# A minibinder for a putative zinc-finger protein

The binder covers a largely helical surface of a putative zinc-finger domain-containing protein from Bacteria candidate phyla. Hydrophobic patches and charged side chains line the helices, and an extended loop runs between two of them.

Target sequence: MIRLTCRQVIARLADYIDAALGGLMRARVSLHLLLCSECRAYLETYRRTIALVGEAGRVEMPGDARHRVTRELLERLRREG

Starting binder, 86 residues: MTFDELLDRFRRHGFRVDEVFLEVDGRPRLFLVLRPRDPSPSRDLRIVLAFDFDGDRLTLVARNAFDSEGSPDEVVAEFIRAVFRQ

A model of the two together, with the target as the first chain:
């Protein structure tokens, strides 16, 4: 049974946090996190991001931001068209 | 909280933030691509947050993390494959 790579663990962090991994995969990810400080730091960074979004609550798009988003979408459509 | 206040909050907490606007399955979506300002020497972490438009609001609908050296557009393409495909 081959150990997970860091890339494989990072790709599964969202499911790990959401308790959406099967039991064996969750155990393999947990073992990797126990042994790898770099992946633990990535998990902490990811958790901080989730907390910041959660603390923001409802995210409002005021008119000036909506105008900017609309312009960006039109520019992308023109390039792809 | 407003969208611009959210961006400022990420920046104050040590992130660089890029915005990517794309249509996915006929819906316009906003993707935020976050990278730590102080990156690890051996890894390039990218965090993607996908928002849907809900009237005057943005709703977070998906999130994921990647070890990637790609541009924001390339990272969003990888995110779409991982999250919005079967």
């Amino acid at each position: 049974m081959i150990r997970l790579t860091c890339r494989q663990v990072i790709a599964r962090l969202a499911d790990y946090i959401d308790a959406a991994l099967g039991g064996l995969m969750r155990a393999r990810v947990s073992l990797h996190l126990l042994l790898c400080s770099e992946c633990r730091a990535y998990l902490e960074t990811y958790r901080r991001t989730i907390a910041l979004v959660g603390e923001a609550g409802r995210v409002e798009m005021p008119g000036d931001a909506r105008h900017r988003v609309t312009r960006e979408l039109l520019e992308r459509l023109r390039r792809e068209g | 909280m407003t969208f611009d206040e959210l961006l400022d909050r990420f920046r104050r907490h040590g992130f660089r933030v890029d915005e990517v606007f794309l249509e996915v399955d006929g819906r316009p979506r906003l993707f935020l691509v976050l990278r730590p300002r102080d990156p690890s020497p051996s890894r390039d972490l990218r965090i993607v947050l996908a928002f849907d438009f809900d009237g005057d609001r943005l709703t977070l609908v998906a999130r994921n993390a990647f070890d990637s050296e790609g541009s924001p557009d390339e990272v969003v393409a990888e995110f779409i494959r991982a999250v919005f495909r079967q």

Nothing here is measured in a lab: both the structures and the effects of mutations are computed. Each design mutates the parent sequence, meaning the best binder so far. Mutated residues always belong to the binder, and the partners they contact belong to the target.

## The fourth strand near target Asp18

The first design changes arginine 63 to leucine. Arg63 forms a salt bridge with Asp18 and rests against Ile50. Predicted binding goes down, and the parent sequence stays. The complex cannot be modelled reliably, but leaving Asp18 without a polar partner is a plausible cost.

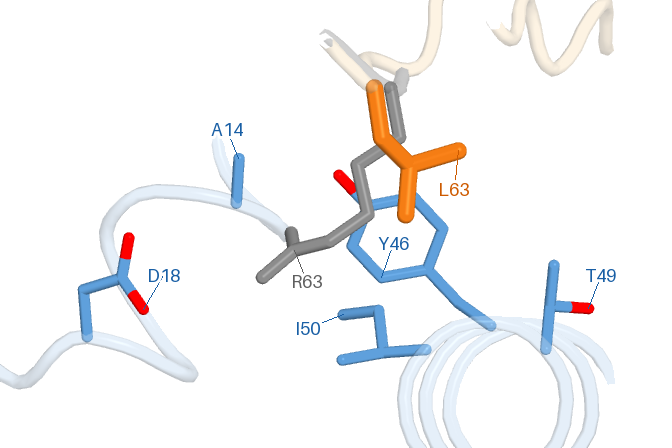
Arginine 63 to leucine near Asp18, Tyr46 and Ile50, with the old side chain gray, the new one orange and target residues blue. Dashes in these pictures mark polar contacts in a single prediction; the text counts only contacts that most of the models share.

Next, arginine 63 to histidine replaces the same contacts, alongside alanine 77 to arginine at a site with no steady partner. The predicted interaction benefits, and both mutations carry forward. His63 lies against Ala14, Tyr46 and Ile50 and hydrogen-bonds to Tyr46, while Arg77 finds no lasting contact. A compact polar ring probably suits this site, though neither mutation is tested alone.

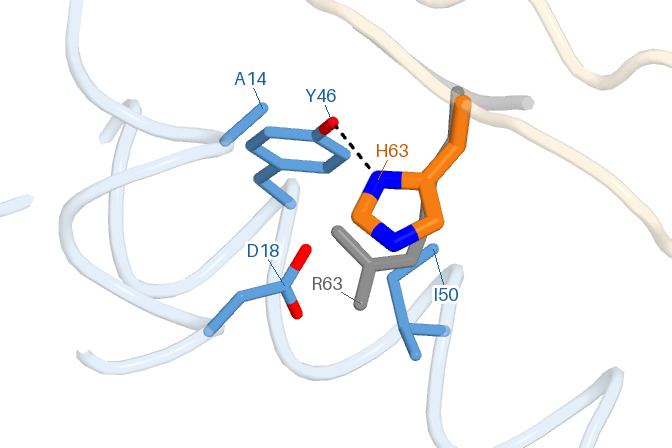
Arginine 63 to histidine, with target Ala14, Asp18, Tyr46 and Ile50.

## The first helix and the target loop

This design combines methionine 1 to phenylalanine, leucine 7 to phenylalanine and aspartate 54 to asparagine. Met1 touches Ala56 and pairs its backbone with Glu60, Leu7 has no steady partner, and Asp54 grazes Arg58. With these mutations, recognition is predicted to deteriorate sharply, so none is kept. No dependable structure emerges to explain the loss.

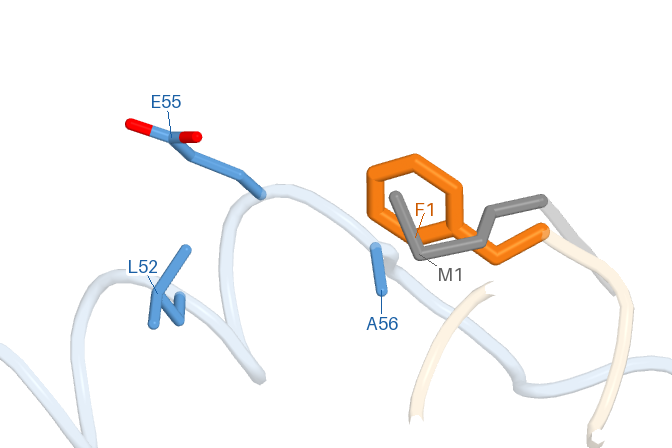
Methionine 1 to phenylalanine, with target Leu52, Glu55 and Ala56.

Leucine 6 to phenylalanine enlarges a side chain that contacts Val59. Modelled binding rises, and this becomes the parent sequence. Phe6 reaches Val53 and Ala56 as well as Val59, so the ring likely fills this hydrophobic patch more completely.

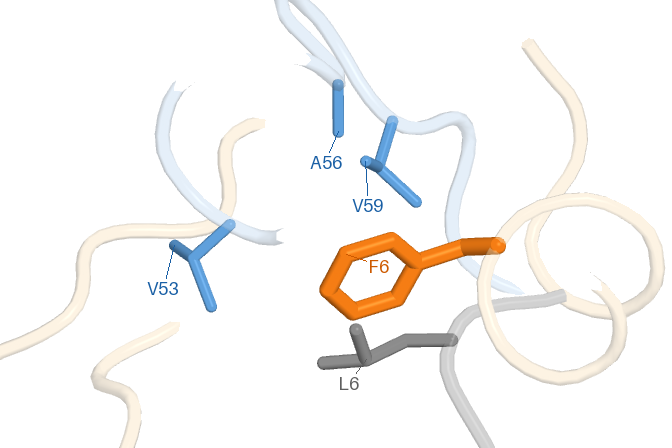
Leucine 6 to phenylalanine, with target Val53, Ala56 and Val59.

Phenylalanine 3 to leucine comes with arginine 77 to lysine. Phe3 touches Val59, Met61 and Pro62 and makes a backbone hydrogen bond to Glu60; Arg77 only brushes Arg76. The computed interaction is essentially unaffected, and the parent sequence stands. Leu3 retains only Pro62, while Lys77 meets Leu77 and forms a salt bridge with Glu80. The gains and losses may cancel.

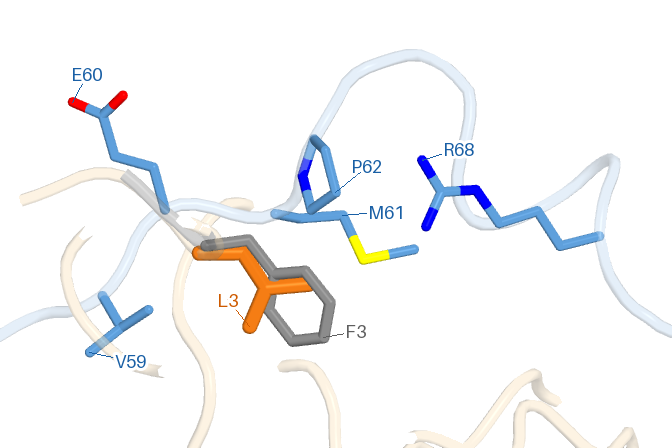
Phenylalanine 3 to leucine, with target Val59, Glu60, Met61 and Pro62.

## The sheet and its loops along the target helices

Leucine 45 to phenylalanine is paired with histidine 63 to valine. Leu45 leans on Tyr42, and His63, in the parent model, hydrogen-bonds to both Asp18 and Tyr46. Recognition is expected to deteriorate greatly, and the pair is dropped. Phe45 still meets Tyr42, but Val63 loses Ala14, Asp18 and Ile50, holding only Tyr46. As with leucine, a nonpolar residue seems ill suited to position 63, although Phe45 may contribute.

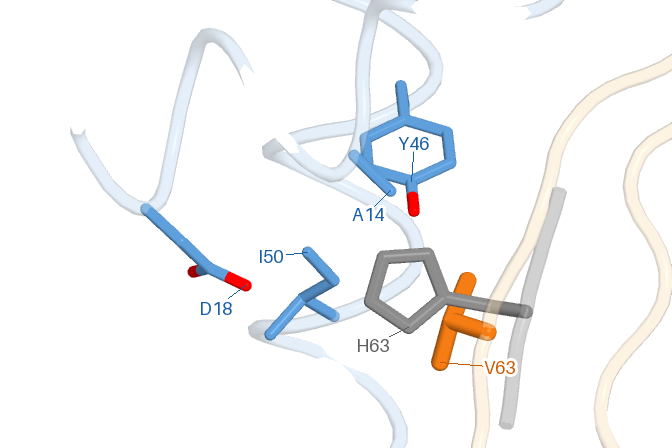
Histidine 63 to valine, with target Ala14, Asp18, Tyr46 and Ile50.

The next design makes phenylalanine 15 to tyrosine, phenylalanine 21 to proline and alanine 65 to methionine. Phe15 contacts Thr45 and Thr49; Phe21 contacts Met61, Ala65, Arg68 and Val69; and the binder's Ala65 touches Tyr46. Predicted binding goes up, and all three carry forward. Tyr15 hydrogen-bonds to Thr49 and reaches Leu52, Pro21 sits against Val69, Glu72, Leu73 and Arg76, and Met65 spans Ile10, Tyr42 and Tyr46. The added hydroxyl and longer hydrophobic reach may both help, but the credit cannot be divided.

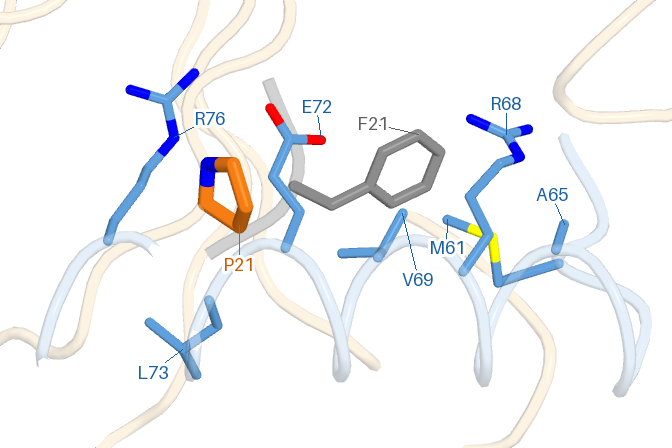
Phenylalanine 21 to proline, with target Met61, Val69, Glu72, Leu73 and Arg76.

Serine 42 to arginine, arginine 43 to valine and phenylalanine 53 to tyrosine arrive together. Ser42 skims Glu38, Arg43 lies on Ile10 and hydrogen-bonds to Tyr42 despite the nearby positive Arg7, and Phe53 touches Val69. The modelled interaction suffers badly, and the parent sequence remains. Arg42 gains a salt bridge with Glu38, but Val43 loses the hydrogen bond and Tyr53 shifts to Met61. The binder's Phe3 and Asp4 also lose contacts, suggesting a wider disturbance.

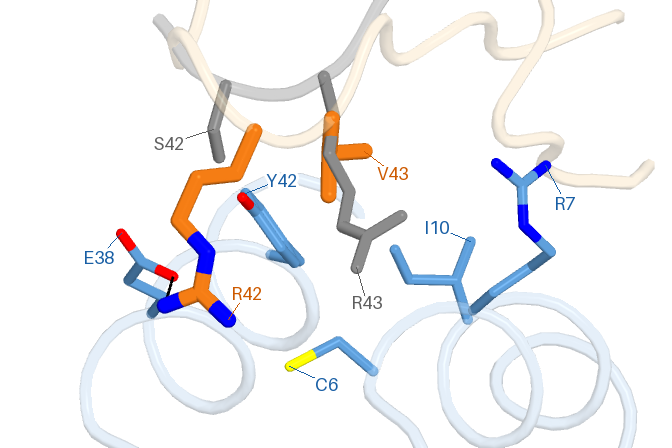
Serine 42 to arginine and arginine 43 to valine, with target Arg7, Ile10, Glu38 and Tyr42.

## The loop edge and the central strands

Phenylalanine 3 to methionine accompanies leucine 58 to alanine. Both original side chains touch Met61, and Phe3 also meets Val59 and Ala65. Recognition is predicted to deteriorate, so neither is retained. The backbone hydrogen bonds to the loop survive, but Met3 loses Ala65 and Ala58 loses Met61. Thinner packing around Met61 is a likely cause.

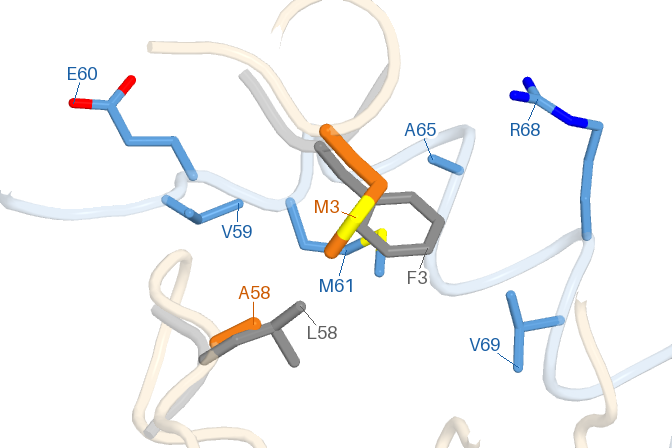
Phenylalanine 3 to methionine and leucine 58 to alanine, with target Val59, Met61 and Ala65.

Arginine 57 to glycine joins leucine 60 to phenylalanine. Arg57 presses against the similarly charged Arg58, and Leu60 touches Val53. Computed binding rises, giving a new parent sequence. Gly57 only skirts the loop, Phe60 covers both Ile50 and Val53, and the binder's Asp54 now hydrogen-bonds with Arg58. Relieved repulsion and fuller packing are both plausible reasons.

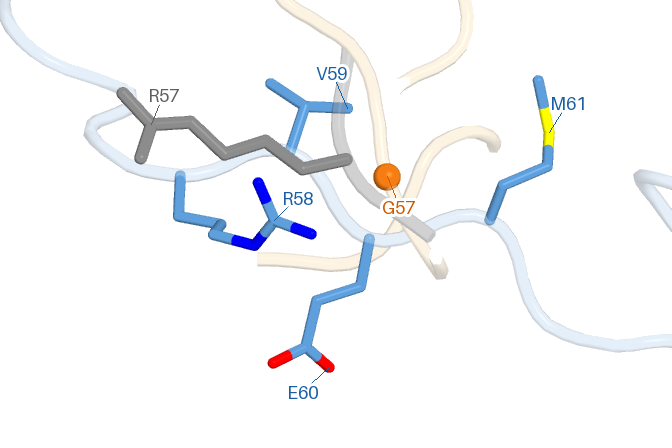
Arginine 57 to glycine, with target Arg58, Val59, Glu60 and Met61.

This design makes leucine 45 to phenylalanine, aspartate 54 to asparagine and asparagine 64 to valine. Leu45 contacts Ile10 and Tyr42, Asp54 has a salt bridge with Arg58, and Asn64 bonds to Tyr46 through a backbone atom. The predicted interaction suffers, and the set is discarded. Val64 keeps its bond, Phe45 trades Ile10 for Thr45, and neutral Asn54 loses the salt bridge. Either of the latter changes could be responsible.

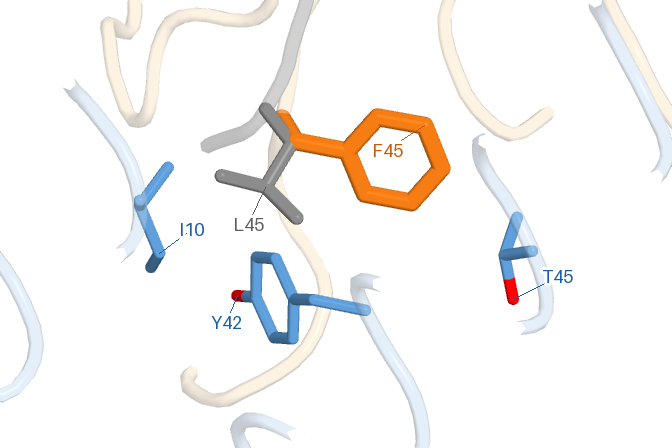
Leucine 45 to phenylalanine, with target Ile10, Tyr42 and Thr45.

Glutamate 23 to methionine is combined with serine 42 to arginine and asparagine 64 to arginine. Glu23 grazes Leu73 and Leu77, Ser42 grazes Glu38, and Asn64 has its backbone bond to Tyr46. Recognition is expected to improve, and all three enter the parent sequence. Met23 settles on both leucines, Arg42 pairs with Glu38, and Arg64 preserves the bond. Matching hydrophobic with hydrophobic and positive with negative probably helps. It also suggests that Arg42 was not the trouble in its earlier combination.

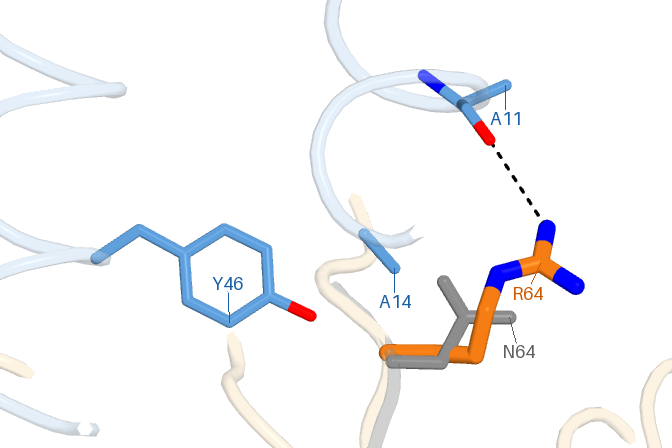
Asparagine 64 to arginine, with target Ala11, Ala14 and Tyr46.

## The two ends of the interface

Phenylalanine 66 to threonine alters a residue in faint contact with Ile10. Predicted binding stays flat, and the parent sequence is unchanged. Thr66 is just as marginal, so this side chain seems to contribute little.

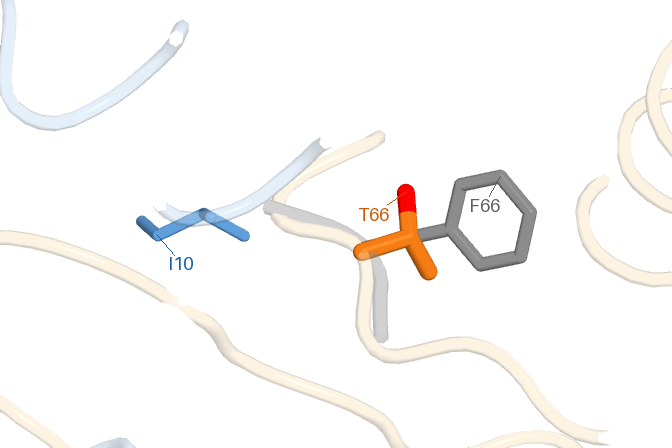
Phenylalanine 66 to threonine, with target Ile10.

Phenylalanine 3 to isoleucine comes with arginine 9 to glutamate. Phe3 covers Val59, Met61 and Ala65, and Arg9 forms a salt bridge with Glu55. The modelled interaction is about the same, and neither is adopted. Ile3 keeps Val59, Met61 and the Glu60 backbone bond, while Glu9 loses the salt bridge, which appears dispensable.

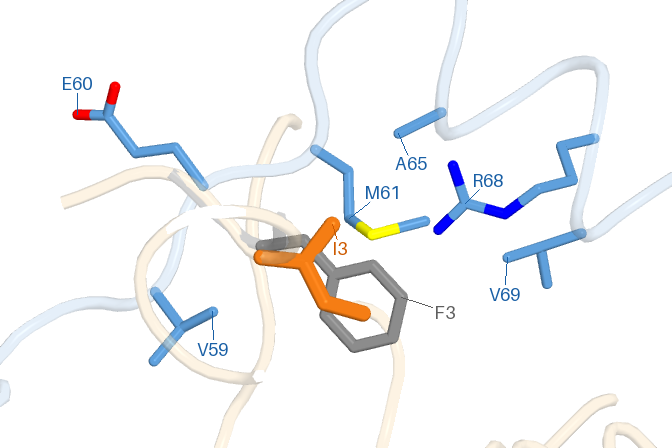
Phenylalanine 3 to isoleucine, made alongside the position 9 mutation, with target Val59, Glu60, Met61 and Ala65.

Phenylalanine 3 to isoleucine is then made alone, against the same contacts. Recognition is predicted to continue essentially unaltered, and Phe3 stays. Ile3 again gives up only Ala65, implying that a hydrophobic side chain here need not be aromatic.

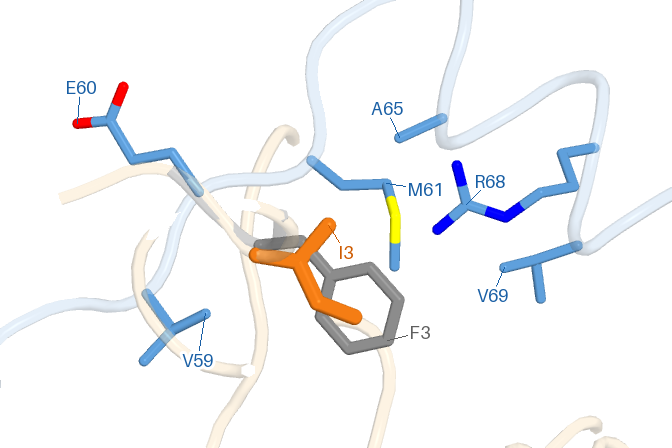
Phenylalanine 3 to isoleucine alone, with target Val59, Glu60, Met61 and Ala65.

Valine 20 to isoleucine is paired with arginine 77 to lysine. Val20 rests on Arg76, and Arg77 now forms a salt bridge with Glu80. Computed binding is flat, so the parent sequence holds. Ile20 keeps its contact and Lys77 has no steady partner, suggesting that this salt bridge also matters little.

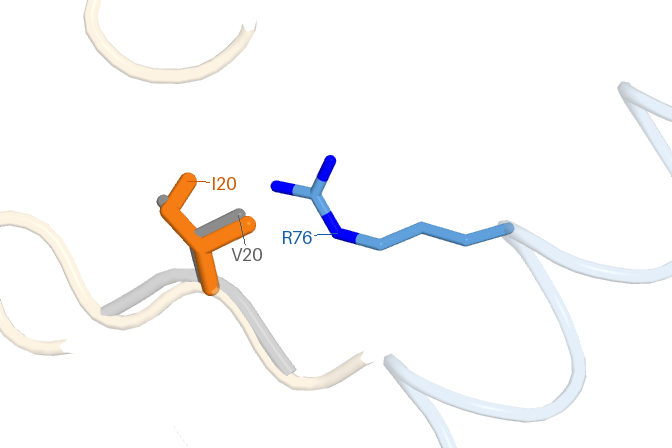
Valine 20 to isoleucine, with target Arg76.

## What the target favors

The best design is the one that adds Met23, Arg42 and Arg64 to the mutations already carried forward. It has a confidently modelled interface and is predicted to bind far better than the starting binder.

Best sequence: MTFDEFLDRFRRHGYRVDEVPLMVDGRPRLFLVLRPRDPSPRRDLRIVLAFDFDGDGLTFVAHRMFDSEGSPDEVVREFIRAVFRQ

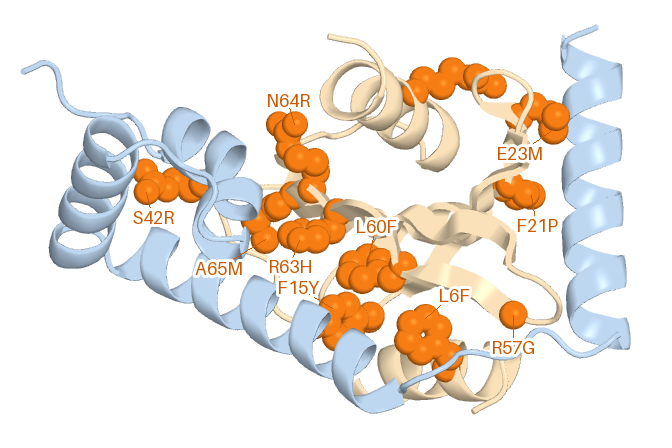
The whole final complex, with the target pale blue, the binder pale orange and side chains that differ from the start as orange spheres.

The predictions favor broad hydrophobic coverage. The clearest case is binder Phe6 on target Val53, Ala56 and Val59. Support for binder Phe60 on target Ile50 and Val53, Met65 on Ile10, Tyr42 and Tyr46, and Pro21 and Met23 around Leu73 comes only from combined mutations. Along the target loop, the models favor keeping the backbone pairing and hydrophobic side chains at binder positions 3 and 58.

The favored polar residues on the binder are His63 by target Asp18 and Tyr46, Tyr15 by Thr49, Asp54 by Arg58 and Arg42 by Glu38. Binder positions 9, 66 and 77 look tolerant. The predictions argue against a nonpolar residue at 63 and, less directly, against a positive charge at 57, alanine at 58, phenylalanine at 45 or loss of the negative charge at 54.